# Mutational analysis of a minibinder against Chlamydia HPr

The target is the phosphocarrier protein HPr from Chlamydia.

Target sequence: MNEPTRTYLESEKDTQDQIEELQATCIVKNAAGIHVRPAGVIVRLFDGEPCDVHFTYAGKTINAKSIMSILMLGAPQGGEILVTIRSKEAHRILQKIQDAFSSGFGEL

Starting minibinder: GREALFREILSRLPPEVREDIEELAEIIRGSQRRRRLSREDSPEALREVSRQPPPESSPAAALLRLYAALADGDREAAEEALRYFQ

Computed backbone of the complex, before any changes:
Amino acid sequence: MNEPTRTYLESEKDTQDQIEELQATCIVKNAAGIHVRPAGVIVRLFDGEPCDVHFTYAGKTINAKSIMSILMLGAPQGGEILVTIRSKEAHRILQKIQDAFSSGFGEL
Amino acid sequence: GREALFREILSRLPPEVREDIEELAEIIRGSQRRRRLSREDSPEALREVSRQPPPESSPAAALLRLYAALADGDREAAEEALRYFQ
């Protein structure tokens, strides 16, 4: 026997186990926009999460795990950010970032 | 050195700006410690930011430029970037 005895099944597809790509538009509600404090909240939210996450604003797409990229995006109050998440846990992670945007990153 | 320049420049900033620089530094250092630093936040990327003028309408970018200059130990760039906050 050259390999482990376990058979690798082409599993029944279970959407909870598959990588999904979800998109949603989130609005910057806090008056100061995405400055260091909201950017820190965002980076810490995704830290250790098994995902690829990008923000798109004004035609520019950036890696939302990068504090520098978030700051350079410079989204002001009212800015519409398209959030794109690729993960096996995309729904949960999207909910987390949507909640952060909804609360104005604690600055309402 | 770099630490001395960092401390000097921070002492000349309004308290809230100083706190922002310190938080930015902690985020980047924390990511390095956890070995999760994005390429966009690398020392190489920071050097590139410190050599470009800030966007006119982005206080966050101005703060990042000051941090990048301090992280690079570039006094001339740091003094130039500091003007935005004075």

All structures and effects on binding described here come from computation, not experiment.

## L46R

The L46R mutation makes predicted binding stronger. In the binder's third helix, Arg46 lies against HPr Met68 as the leucine did, and binder Ile28 now reaches that methionine too. Arginine's aliphatic stem may preserve the packing while its charged tip tolerates solvent. This mutant becomes the parent, the design on which further mutations are made.

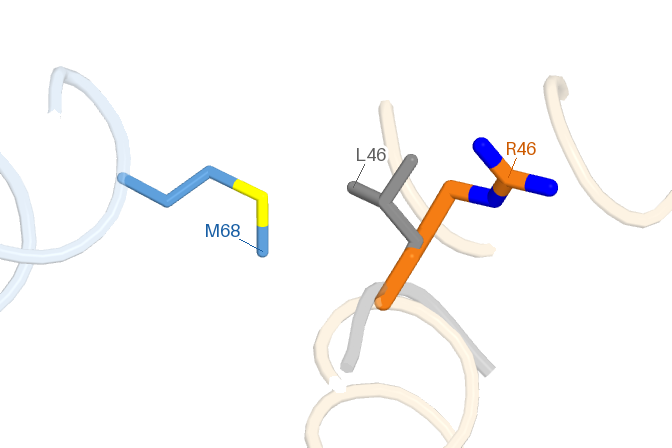
L46R beside HPr Met68, with the old side chain in gray, the new one in orange and the target in blue. The close-ups each come from a single predicted structure, whose polar contacts are dashed; some don't hold up in repeat predictions, and the text doesn't count them.

## G1D+D20Q+E40I+A45D

With G1D+D20Q+E40I+A45D, predicted binding is far weaker, and the parent is retained. Isoleucine at binder loop position 40 loses the glutamate's hydrogen bond and packing with HPr Asn63, and Asp45 gives up a marginal contact with HPr Met68. Binder Gln20 still meets HPr Val36, while position 1 stays off the interface. The pose shifts, separating binder Leu24 from HPr Leu71. The lost hydrogen bond is a plausible cause, though it is not tested alone.

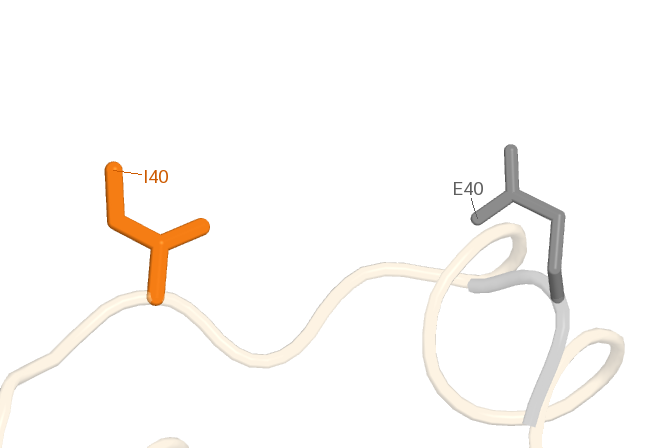
E40I, with the parent superimposed on the new pose and no HPr residue near enough to draw.

## E23D+L24I+R34Y+A45V

Predicted binding is much weaker for E23D+L24I+R34Y+A45V. The binder's second helix loses its salt bridges from Glu23 to HPr Arg44 and from Arg34 to HPr Asp47, and nearby binder Arg36 also releases Asp47. In a shifted pose, Asp23 pairs with HPr Arg37, Ile24 trades HPr Ile67 for Val36, Tyr34 hydrogen-bonds to HPr Ser66 and the Ile67 backbone, and Val45 meets HPr Met68. These new contacts apparently cannot replace the original arrangement.

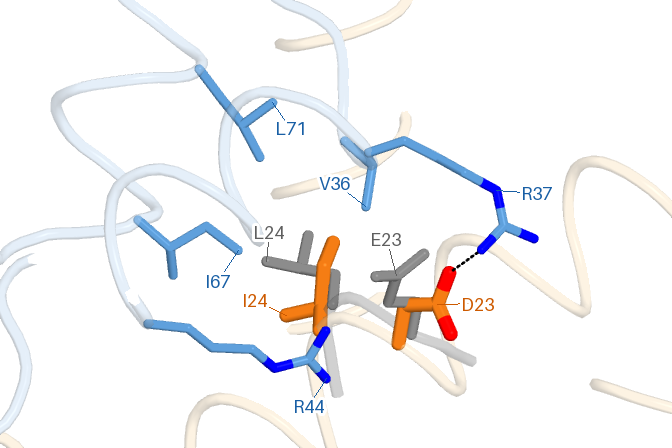
L24I and E23D with HPr Val36, Arg37, Arg44, Ile67 and Leu71.

## D20A+L24I+V49E+A60L

The D20A+L24I+V49E+A60L mutant is predicted to bind far more weakly than the parent. It cannot be placed reliably on HPr, so its contacts are unknown. In the parent, all four positions face hydrophobic target residues: Asp20 meets Val36, Leu24 meets Ile67 and Leu71, Val49 grazes Met68, and Ala60 meets Leu71. Altered shape or added charge could each disturb this fit.

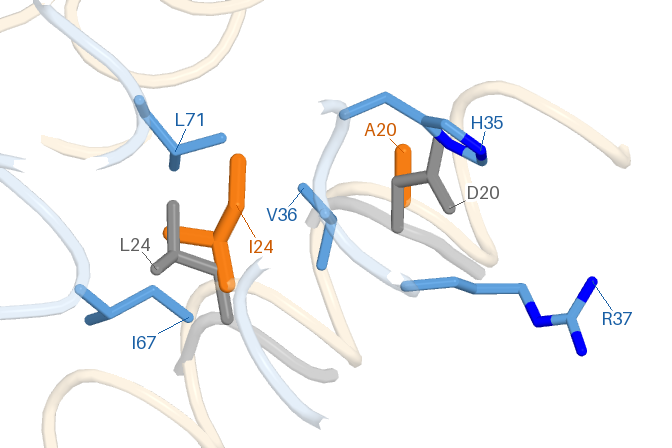
L24I and D20A overlaid on the parent's pose, near HPr Val36, Ile67 and Leu71.

## A60E

On its own, A60E makes predicted binding much weaker. Glu60, in the binder's fourth helix, keeps the alanine's contact with HPr Leu71, and binder Leu64 gains one there, so lost contacts do not explain the result. The likely cost is a carboxylate held against a hydrophobic surface without a compensating charge.

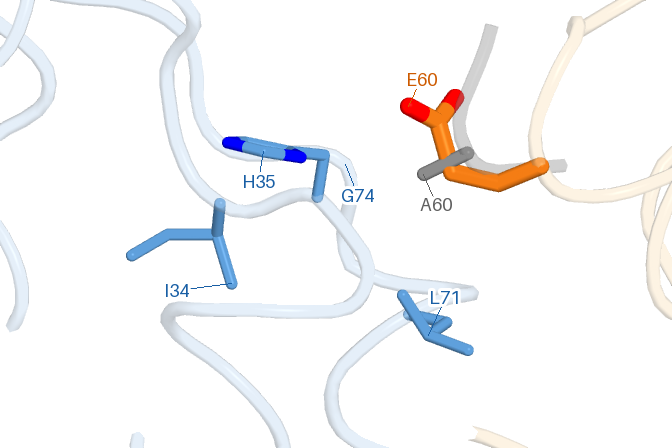
A60E among HPr Ile34, His35, Leu71 and Gly74.

## L24Y

L24Y yields far weaker predicted binding, and no dependable pose emerges. The parent's Leu24 extends from the second helix onto HPr Ile67 and Leu71. Tyrosine's rigid ring and polar hydroxyl are probably a poor match for this aliphatic patch.

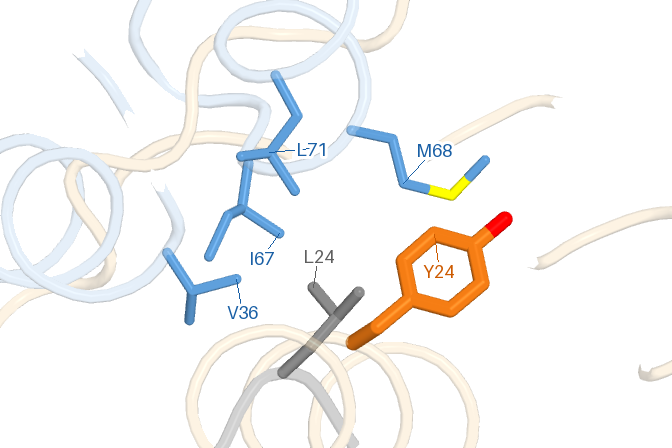
L24Y overlaid on the parent's pose, with HPr Val36, Ile67, Met68 and Leu71.

## V49L+A71E

Predicted binding is stronger with V49L+A71E, which becomes the new parent. Leu49 in the binder's third helix only brushes HPr Met68, as valine did, and binder position 71 makes no lasting target contact before or after. The gains appear elsewhere, as binder Ala61 meets HPr Met72 and binder Leu64 meets HPr Leu71. The fourth helix may settle more closely, but neither mutation can be credited separately.

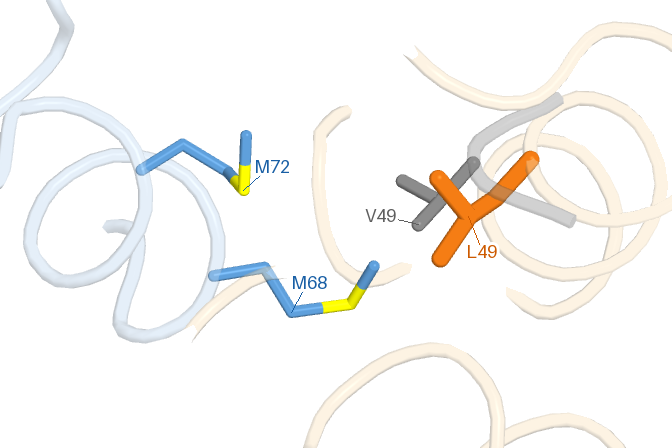
V49L beside HPr Met68 and Met72.

## R34Q+E56V

The pair R34Q+E56V gives weaker predicted binding and is not kept. Binder Arg34 forms a salt bridge with HPr Asp47, whereas neutral Gln34 scarcely reaches it. Loop position 56 has no persistent target contact in either form, and binder Ala61 loses HPr Met72. The missing charge pair is the simplest explanation, although E56V may contribute.

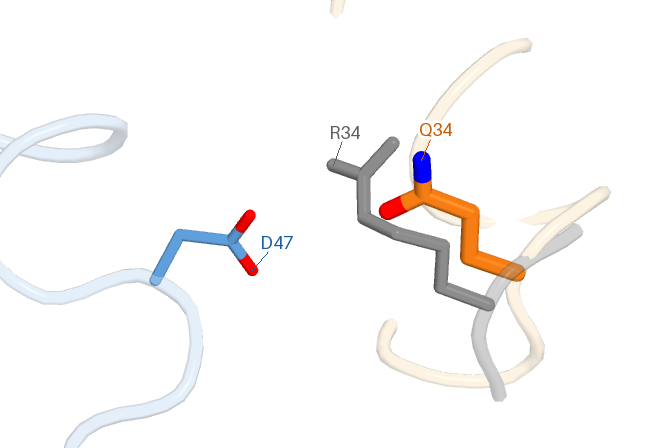
R34Q next to HPr Asp47.

## R36K+D41W+A61E+L64I

For R36K+D41W+A61E+L64I, predicted binding is far weaker, with no trustworthy model of the complex. The parent's loop residue Asp41 hydrogen-bonds to HPr Ser66 and to the backbone of Ile67 and Met68. A small carboxylate suits this site at the start of a target helix, and tryptophan cannot play the same role. Blame remains uncertain, because the other mutations alter side chains that contact HPr Asp47, Met68, Leu71 and Met72.

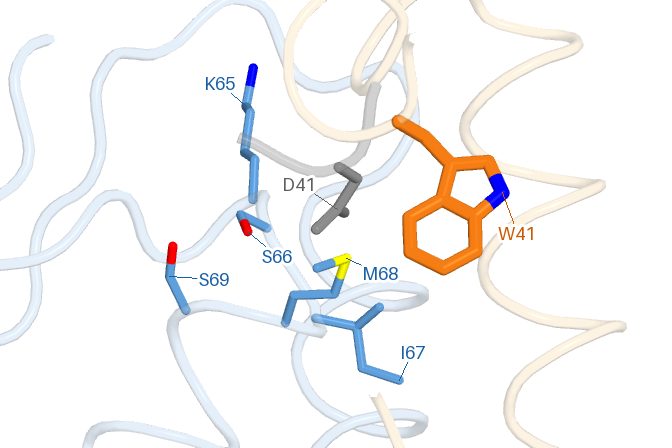
D41W overlaid on the parent's pose, beside HPr Lys65 through Ser69.

## L24K

The single mutation L24K leaves predicted binding much weaker and the binder's placement unresolved. In the current parent, Leu24 rests on HPr Ile67, where lysine would probably bury a charge. Together with L24Y, this suggests that the position needs a nonpolar side chain of moderate size.

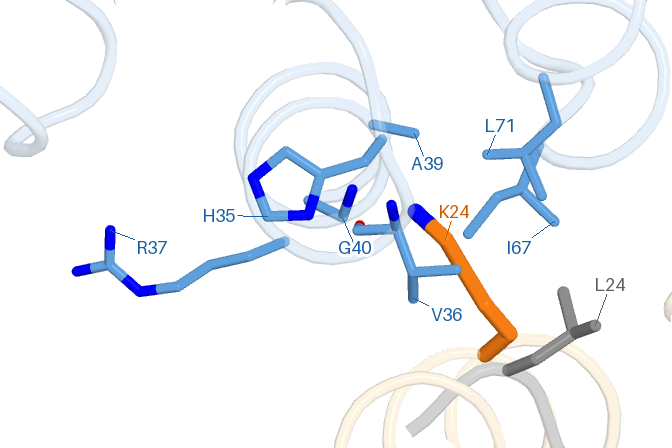
L24K overlaid on the parent's pose, with HPr residues including Val36, Arg37, Ile67 and Leu71.

## L64Q

Much weaker predicted binding also follows L64Q, again without a reliable pose. From the binder's fourth helix, Leu64 nestles among HPr Met68, Leu71 and Met72. Glutamine is similar in size, so the probable fault is a polar amide within this hydrophobic cluster.

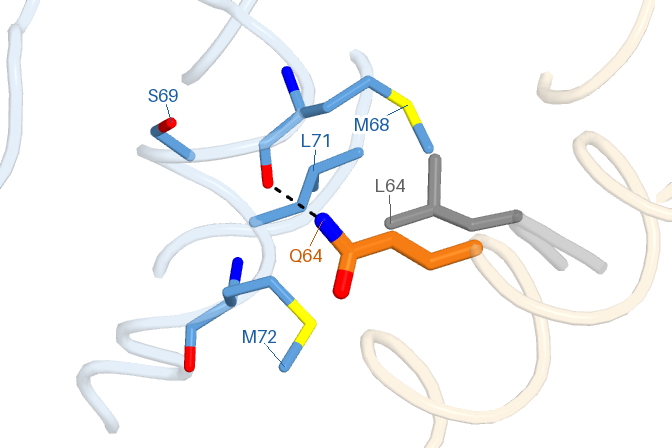
L64Q with HPr Met68, Ser69, Leu71 and Met72.

## S38P+S57L+S58P+L63P

The S38P+S57L+S58P+L63P mutant shows stronger predicted binding and is carried forward. Binder Pro38 gives up serine's hydrogen bond to the HPr Lys65 backbone but lies against Lys65 and Ser66. Where the binder's loop serines 57 and 58 made no stable contact, Leu57 and Pro58 cover HPr Met72, with Pro58 also reaching Gly74. Binder Pro63 meets HPr Val36 more fully than leucine did.

Elsewhere, binder Glu26 gains a salt bridge to HPr Arg44, Ala60 moves from HPr Leu71 to His35, Ala61 moves from HPr Met72 to Leu71, and Ile28 leaves HPr Met68. Broader nonpolar coverage may explain the improvement, but the individual contributions are unknown.

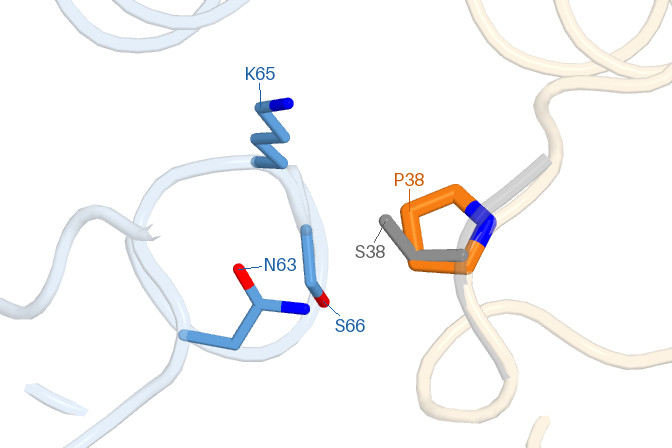
S38P beside HPr Asn63, Lys65 and Ser66.

## L24A+I27R+P38Y+E40I

Against this new parent, L24A+I27R+P38Y+E40I has far weaker predicted binding. No convincing pose is found, so only the parent's contacts offer clues. Ala24 shortens a side chain that met HPr Val36 and Ile67, and Arg27 brings positive charge to a position beside HPr Arg44 and Ile67. Tyr38 adds bulk near HPr Lys65 and Ser66, while the Ile40 side chain cannot hydrogen-bond to HPr Asn63. Any of these could be costly.

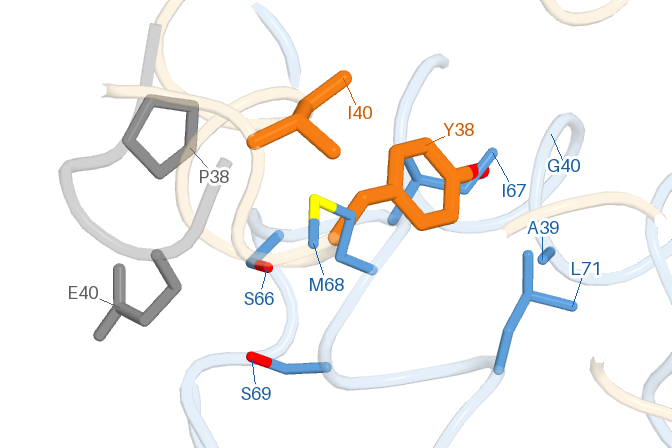
P38Y and E40I overlaid on the parent's pose, with HPr residues including Ser66, Ile67 and Met68.

## A61W

Predicted binding becomes weaker with A61W. In the binder's fourth helix, Ala61 touches HPr Leu71, whereas Trp61 lies on HPr Met72 and hydrogen-bonds to its backbone. However, binder Pro54 and Leu57 lose that methionine, and binder Leu49 loses HPr Met68. The large ring seems to gain its contacts by displacing its neighbors.

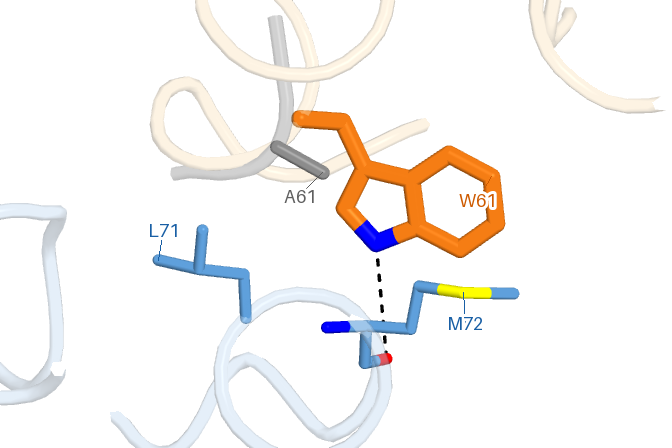
A61W beside HPr Leu71 and Met72.

## A60L+L64F

A60L+L64F leaves predicted binding essentially unchanged, so the parent stays. Binder Leu60 keeps HPr His35 and adds Ile34 and Gly74, while Phe64 retains leucine's contacts with HPr Met68 and Leu71. Binder Ala61 regains HPr Met72, but binder Asp41 and Arg46 lose their packing against HPr Met68. Gains and losses may cancel, and this pair of larger nonpolar residues is tolerated where Glu60 and Gln64, in earlier parents, are not.

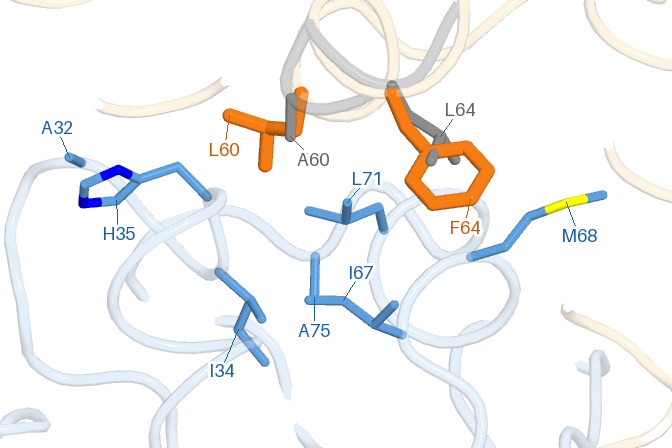
A60L and L64F with HPr residues including Ile34, His35, Met68 and Leu71.

## E26Y+E40M+P54Y+P58M

With E26Y+E40M+P54Y+P58M, predicted binding is much weaker, and the bound arrangement is uncertain. The mutant removes the binder glutamates that pair with HPr Arg44 and Asn63, along with the loop prolines that cover HPr Met72. Lost polar contacts and a more flexible loop could both matter. Every mutant lacking Glu40 fares badly, although none changes it alone.

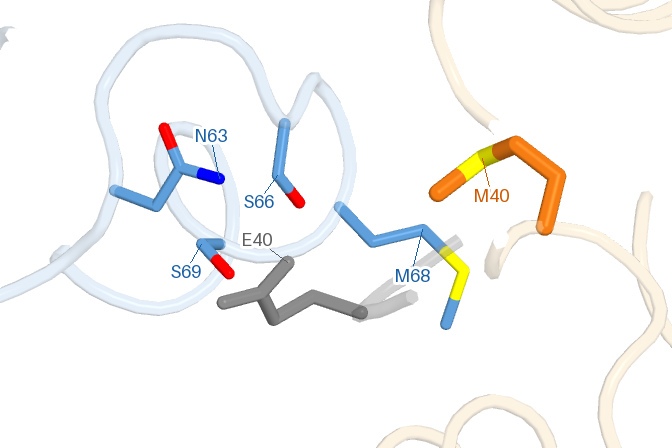
E40M overlaid on the parent's pose, near HPr Asn63, Ser66, Met68 and Ser69.

## The final design: S38P+L46R+V49L+S57L+S58P+L63P+A71E

The best design combines L46R, V49L+A71E and S38P+S57L+S58P+L63P. Its predicted binding is far stronger than that of the starting minibinder, and its interface is modelled with confidence.

Final sequence: GREALFREILSRLPPEVREDIEELAEIIRGSQRRRRLPREDSPEARRELSRQPPPELPPAAAPLRLYAALEDGDREAAEEALRYFQ

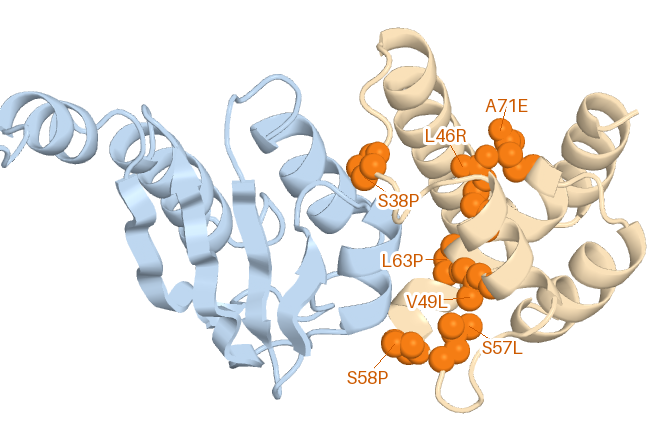
The final complex, with HPr in pale blue, the binder in pale orange and side chains that differ from the start as orange spheres.

## What HPr wants from a binder

The predictions favor nonpolar coverage of HPr Val36, Ile67, Met68, Leu71 and Met72. On the binder, this means leucine at position 24, supported by Ile27 and Ile28, a hydrophobic residue at 64, a nonpolar one at 60 and a small one at 61. Arg46 is favored over leucine beside HPr Met68. Binder Pro38, Leu49, Leu57, Pro58 and Pro63 add to the packing, though they are supported only as parts of combined mutations.

Around this core, the predictions favor matched polar partners: binder Glu23 and Glu26 for HPr Arg44, binder Arg34 and Arg36 for HPr Asp47, binder Glu40 for HPr Asn63, and binder Asp41 for HPr Ser66 and the adjoining backbone. These preferences also rest on combined mutations. The single mutants give the clearest guidance on what to avoid for predicted binding: lysine or tyrosine at binder position 24, a carboxylate at 60, a bulky ring at 61 and a polar amide at 64.